A tryptophan, with its broad aromatic ring, sits in a loop on our target, a DUF4174 domain-containing protein from Motilimonas. Nearby are a patch of charged residues and a short helix bearing methionine and arginine. Against this surface we have a minibinder of 68 residues. The structures we will discuss are models, and every effect on binding is a computed estimate that no experiment has checked.

Here is the target: MALSDWLCGLTLMGVSISAQAEKLETLASLQWSARVIVVWSEQDPRATIDLLNQEQAYLDERHVVWFVVHKAKLLSNYGGEIAPNFVANLNRMYPQEKGAVWLIGKDGGVKQTAQALNLDAIYGQIDAMPMRQREMQR

And here is the starting binder: QEPFDFEDFLANDPEFREAFREFLAQRGLGDPDYANFEMFSDAQLEDFRRFANDFLARRRASGSSSSQ

The predicted pose of the binder on its target:
Amino acid sequence: MALSDWLCGLTLMGVSISAQAEKLETLASLQWSARVIVVWSEQDPRATIDLLNQEQAYLDERHVVWFVVHKAKLLSNYGGEIAPNFVANLNRMYPQEKGAVWLIGKDGGVKQTAQALNLDAIYGQIDAMPMRQREMQR
Amino acid sequence: QEPFDFEDFLANDPEFREAFREFLAQRGLGDPDYANFEMFSDAQLEDFRRFANDFLARRRASGSSSSQ
């Protein structure tokens, strides 16, 4: 596992022509790896962040990465580096005027938009998807 | 277990992603960026598995020794 995370092949270095870790610019590099929740928070996001942190085990089980944006500030459970243009890109693809909360599947498709974060509803929607059901059979 | 790890291959294998693009195109299932893969039934996934195996085998044969 650790060896596979270390890119030790010359071919992988060749594929990664820049030879440096790429910063997250859009959700495209998370496609097929994670489901994503985007929250556009007009109010102080502390309660939202606290809830997401409390629910981290359930979110991790479902491979969920979340992003909470408040006045251009970004908080996330994503562990990598995030590019300066990421929030602008998120707003272009998932505009805050069309929904305060967005659920994006591993396939990159929007599965839900809502005006408020409801994790029980999100879990229900994720758990009903055939891909999620196949993951749970493993 | 029988289930193929589609998300691992789609995340890490550019040729598998290319097969997926071609699969969608041939079936009119839309752009990969907007595909509804999370909702694919077991039958649709098996269809994709067969397509992808065949697609990649043909490409390998064409690049190596398909002239035989």

The tryptophan is the target's W32, and the binder's first helix lies against it. A binder loop, including F37, E38 and M39, runs past the target's D107 and M131, while the binder's third helix meets the target's R134. A script chooses the replacements. Each mutant is made from the best design so far, which we call the baseline, and compared with it.

We begin with E7->F, F20->Y and A35->N. The binder's E7 touches the target's W32 and lies near the like charge of E135, while F20 has no steady contact and A35 grazes the target's D107. This mutant is predicted to bind more tightly and becomes the baseline. F7 rests against W32 and M131, Y20 reaches W32, and N35 brushes D107 and G109. Trading a repelled charge for a hydrophobic ring plausibly helps, although the three replacements share the credit.

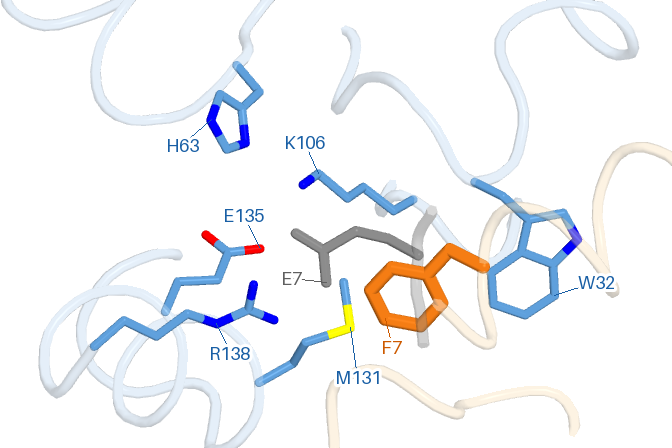
E7->F, with the old side chain in gray, the new one in orange and target residues, including W32, M131 and E135, in blue. Here and below, any dashes link polar atoms that lie close in one sampled model; the description keeps to bonds found in a majority of the models.

Next come A11->V and M39->L. The binder's A11 lightly touches the target's Q31 and W32, and M39 lies against the target's M129 and P130. The mutant ranks far lower, so we keep the baseline. The model cannot place it reliably. Both new side chains are branched and may fit poorly, but we cannot separate their effects.

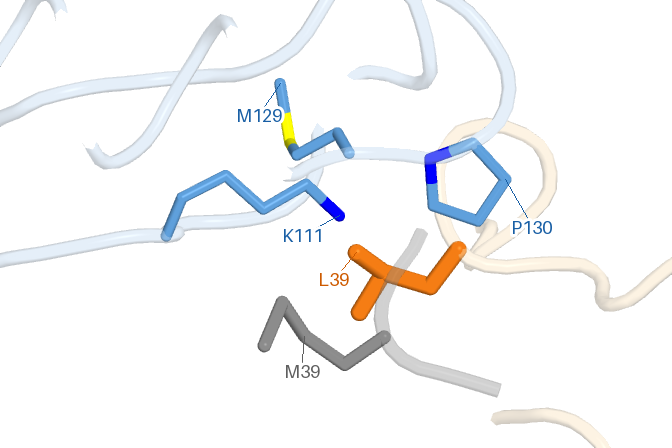
M39->L beside the target's K111, M129 and P130.

Now take D5->W and F6->Y, in the first helix, where neither original residue holds a steady contact with the target. The pair is expected to enhance affinity, and we carry it forward. The new residues make no steady contact either, and the only difference is that the binder's E38 now sits near the like charge of the target's D107. The contacts do not explain this gain.

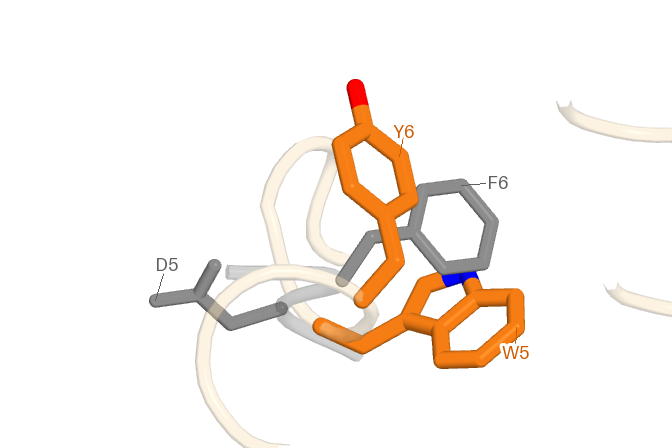
D5->W and F6->Y, with no target residue close enough to draw.

M39->Q changes only the loop methionine that leans on the target's M129 and P130. By the model, this mutant is far less likely to bind, and it is set aside. No dependable pose emerges. Glutamine has about the reach of methionine but ends in a polar amide, which suggests that this spot needs a nonpolar side chain.

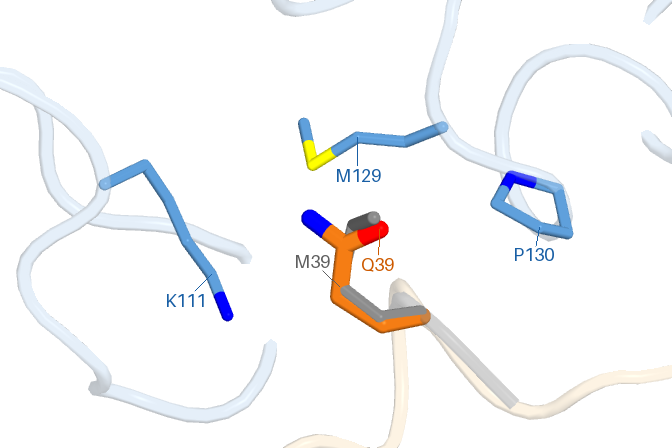
M39->Q near the target's K111, M129 and P130.

The following mutant combines L10->Y, Y20->N and N36->Y. The binder's L10 and Y20 both contact the target's W32, while N36 skims D107 and K111. Predicted binding is much weaker, and the baseline stands. With no trustworthy pose, we can only infer that enlarging one partner of W32 while shrinking another upsets the fit, or that the loop has no room for tyrosine at 36.

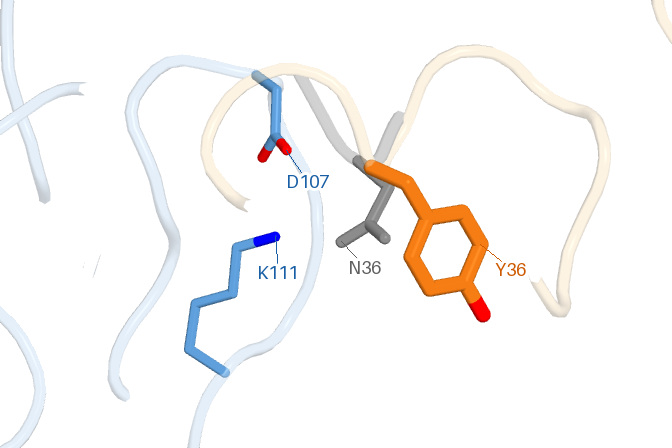
N36->Y next to the target's D107 and K111.

Consider F7->M, Y34->Q and E38->A. The binder's F7 touches the target's W32 and M131, and Y34 has no steady partner. E38 forms a salt bridge with the target's R35, hydrogen bonds to the backbone of K106, and nestles among G105, D107, K111, M129 and M131, with its own backbone bonded to D107 and M131. These replacements are expected to reduce affinity sharply and are dropped. The model finds no convincing arrangement. Alanine cannot supply glutamate's charge or reach, making E38->A the leading suspect, though it is not tested alone.

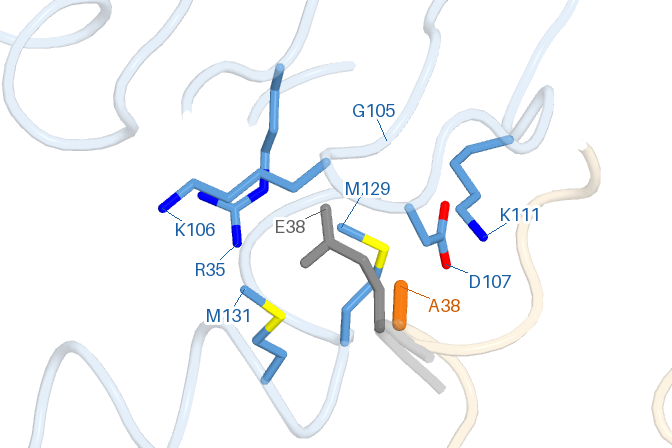
E38->A laid onto the earlier design's pose, among the target's R35, K106, D107, K111 and M131.

F37->Y adds a single hydroxyl. The binder's F37 lies against the target's W32 and M131, and its backbone hydrogen bonds to D107. The mutant ranks far below the baseline, so phenylalanine stays. Its position on the target becomes uncertain. Probably the ring occupies a snug, nonpolar space that offers a hydroxyl neither room nor a partner.

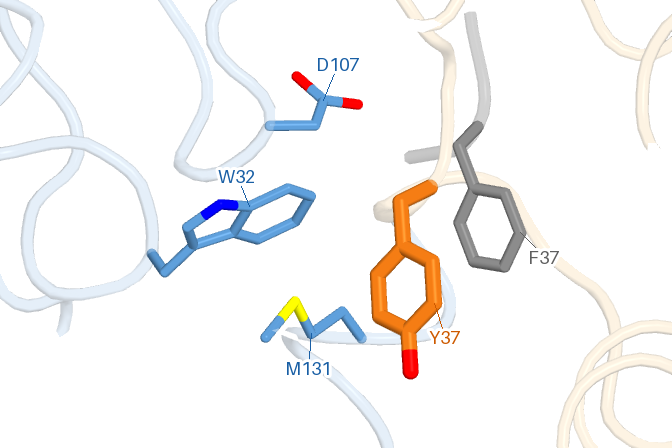
F37->Y with the target's W32, D107 and M131.

Further along the loop is F40->W. The binder's F40 engages the target through its backbone, in a hydrogen bond to R134. This mutant is predicted to bind more weakly and is not kept. The bond survives, but the binder shifts: F7 leaves the target's M131, L10 and A11 leave W32, and F4 meets W32 instead. The larger ring may alter the binder's own packing and so displace the first helix.

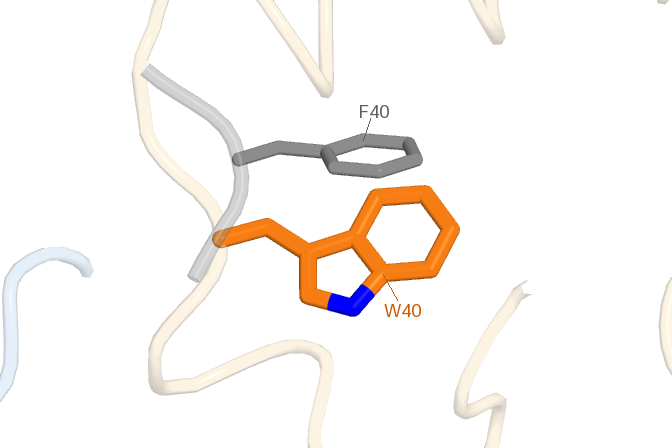
F40->W, with the old binder laid onto the new pose and no target residue near enough to show.

We turn to L10->Y, Y20->M and E38->V. The first two positions contact the target's W32, and E38 holds the salt bridge to the target's R35 along with its hydrogen bonds. The model makes binding much less likely, leaving the baseline in place. It offers no reliable pose. Valine, like alanine, cannot pair with arginine, but L10->Y has also appeared in a much lower-ranked mutant, so either could be responsible.

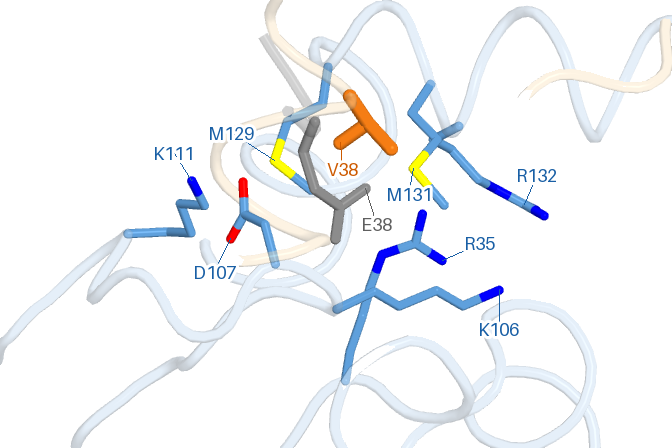
E38->V laid onto the earlier design's pose, near the target's R35, K106, D107, K111 and M131.

Then we have A11->K, N35->A and M39->Q. In this baseline the binder's A11 touches the target's W32, N35 rests on D107 and hydrogen bonds to its backbone, and M39 covers M129 and P130. Expected affinity falls steeply, and we discard the mutant. Its placement is unresolved. Since M39->Q causes a large drop by itself, we learn little about the other two replacements.

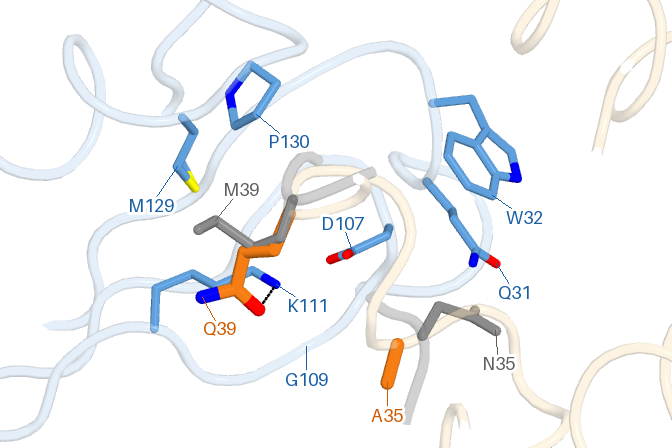
N35->A and M39->Q, with target residues including D107, G109, K111, M129 and P130.

Another combination is F7->W, E38->A and L45->S. The binder's F7 meets the target's W32 and M131, E38 pairs with the target's R35, and L45, in the third helix, lies along R134. It ranks much lower and goes no further. The model settles on no credible complex. Losing the glutamate is again a likely cause, although serine also gives up leucine's nonpolar surface and tryptophan may crowd position 7.

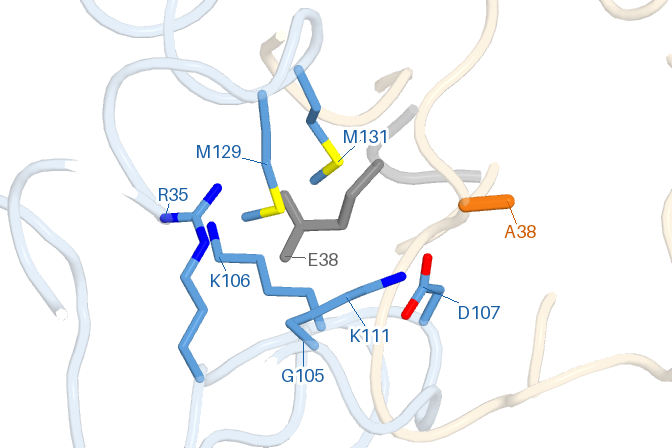
E38->A laid onto the earlier design's pose, surrounded by the target's R35, G105, K106, D107, K111, M129 and M131.

F7->L, L10->M and A11->R all lie in the first helix. Each original residue touches the target's W32, and F7 also touches M131. Together they are expected to enhance affinity, giving us a new baseline. L7 and M10 preserve those contacts, while R11 both lies against W32 and hydrogen bonds to its backbone. The binder's E38 also no longer sits close to the charge of D107. Arginine's long chain and polar tip seem well suited to an exposed loop tryptophan, but this mutant does not isolate their contribution.

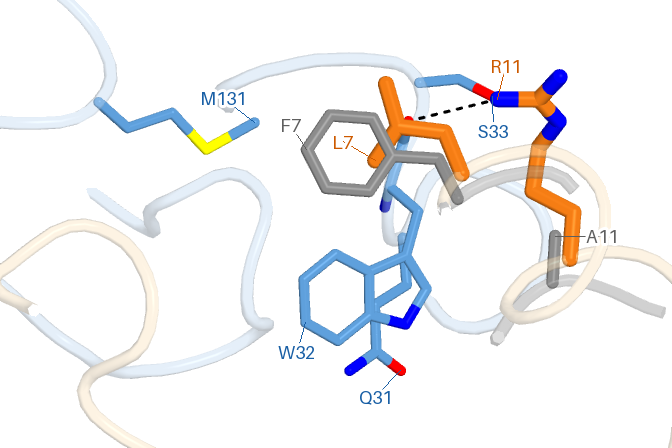
A11->R and F7->L beside the target's Q31, W32, S33 and M131.

M10->D and R11->A act on two of those positions, where both residues contact the target's W32 and R11 bonds to its backbone. The mutant is predicted to bind far more weakly, so M10 and R11 remain. D10 has no steady contact, and A11 touches W32 without the hydrogen bond. The binder moves, bringing its F16 and F48 onto W32, while L7 loses the target's M131 and S41 loses a backbone bond to R134. Earlier baselines tolerated alanine at 11, so the charge at 10 is the likelier problem.

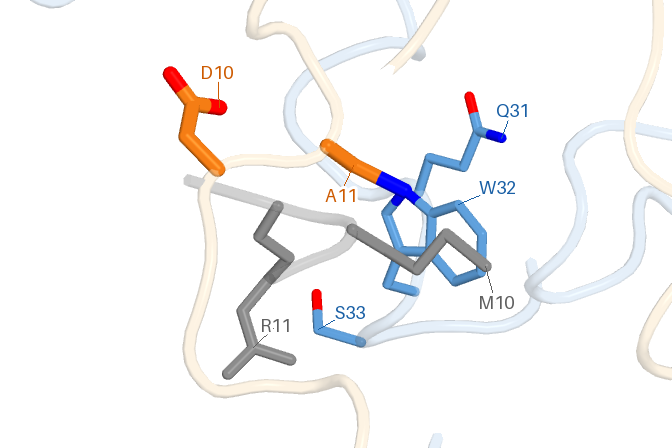
R11->A and M10->D near the target's Q31, W32 and S33.

Now for F4->K, Y6->R and Y20->F. The binder's F4, just ahead of the first helix, leans on the target's R134 and E135, Y6 has no steady contact, and Y20 touches W32. By the model, binding becomes far less likely, and we pass over this mutant. There is no firm pose to inspect. New positive charges might be repelled by the target's R134 and R138, or the missing ring at 4 or hydroxyl at 20 might matter.

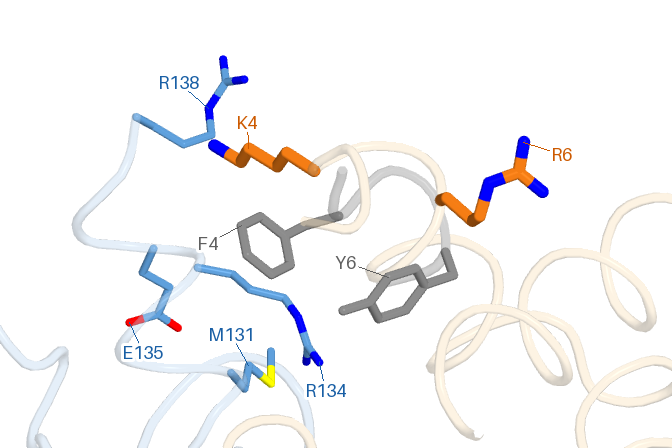
F4->K and Y6->R laid onto the earlier design's pose, by the target's M131, R134, E135 and R138.

F4->M and F40->T replace two rings, the first resting on the target's R134 and E135, the second on a residue whose backbone bonds to R134. The pair is expected to reduce affinity greatly, and the baseline is unchanged. The model cannot dock it with confidence. Methionine lacks the flat face of F4, and threonine may support the loop less well than F40, but neither explanation is isolated.

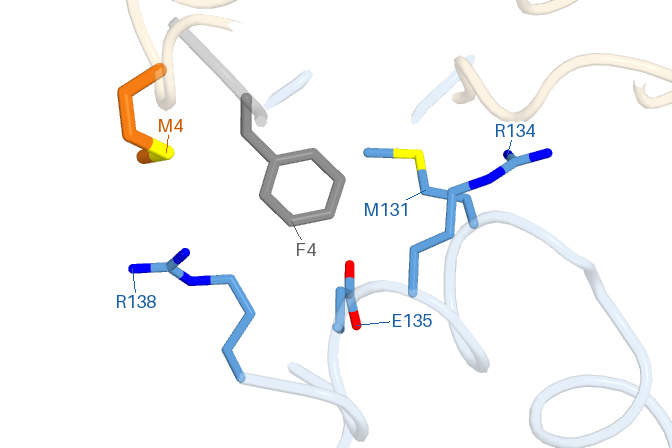
F4->M laid onto the earlier design's pose, alongside the target's M131, R134, E135 and R138.

Next are E2->Q, F4->L and F37->Y. The binder's E2 has no steady contact, F4 lies on the target's R134 and E135, and F37 touches W32, D107 and M131, with a backbone bond to D107. This mutant ranks far lower and is left behind. Its pose is undetermined. F37->Y alone had the same effect in an earlier baseline and could account for the whole loss.

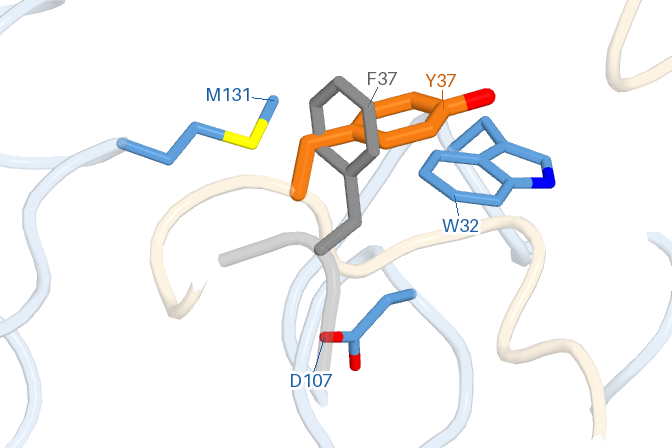
F37->Y laid onto the earlier design's pose, beside the target's W32, D107 and M131.

M10->L changes a methionine that contacts the target's W32 back to the starting residue. The mutant is predicted to bind more tightly, and we adopt it. L10 still rests on W32, the binder's R11 gains contact with the target's S33, and L7 loses its contact with W32. The less flexible leucine may seat the helix better. This also suggests that the earlier three-part gain came from L7, R11 or both.

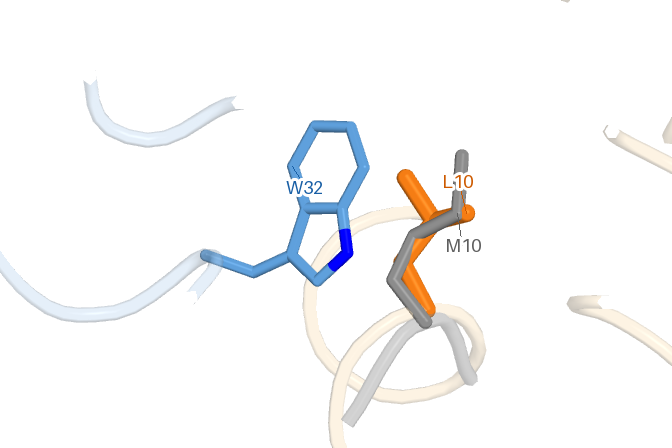
M10->L against the target's W32.

That mutant is the best design overall. It ranks far above the start, and the model is confident in its interface. Relative to the starting binder, it carries D5->W, F6->Y, E7->L, A11->R, F20->Y and A35->N.

Its sequence is: QEPFWYLDFLRNDPEFREAYREFLAQRGLGDPDYNNFEMFSDAQLEDFRRFANDFLARRRASGSSSSQ

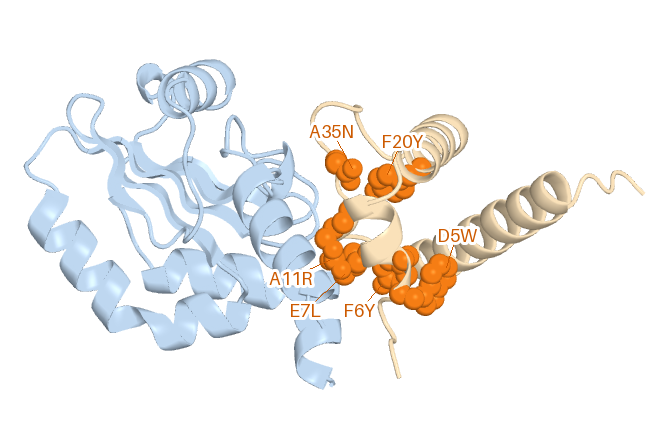
The whole final complex, with the target in pale blue, the binder in pale orange and the side chains that differ from the start as orange spheres.

So what does this target want? The predictions favor a binder that surrounds the target's W32, using leucine at 10, tyrosine at 20 and an arginine at 11 that can reach the target's backbone, with a hydrophobic residue at 7 against M131. In the binder's loop, they favor phenylalanine at 37, methionine at 39 over the target's M129 and P130, and glutamate at 38 to pair with the target's R35. Along the target's helix, the favored design lays F4 and L45 against R134, adds a salt bridge from D42, and bonds to that arginine through the backbone of F40 and S41.

The clearest things to avoid, by these predictions, are a hydroxyl on the ring at 37, a polar amide at 39 and a bulkier ring at 40. Removing E38, replacing F4 or Y20, and putting aspartate or tyrosine at 10 also look unfavorable, though that evidence comes only from combined replacements. The predicted gains come from changes in and around the first helix, with the loop from 37 to 40 left intact.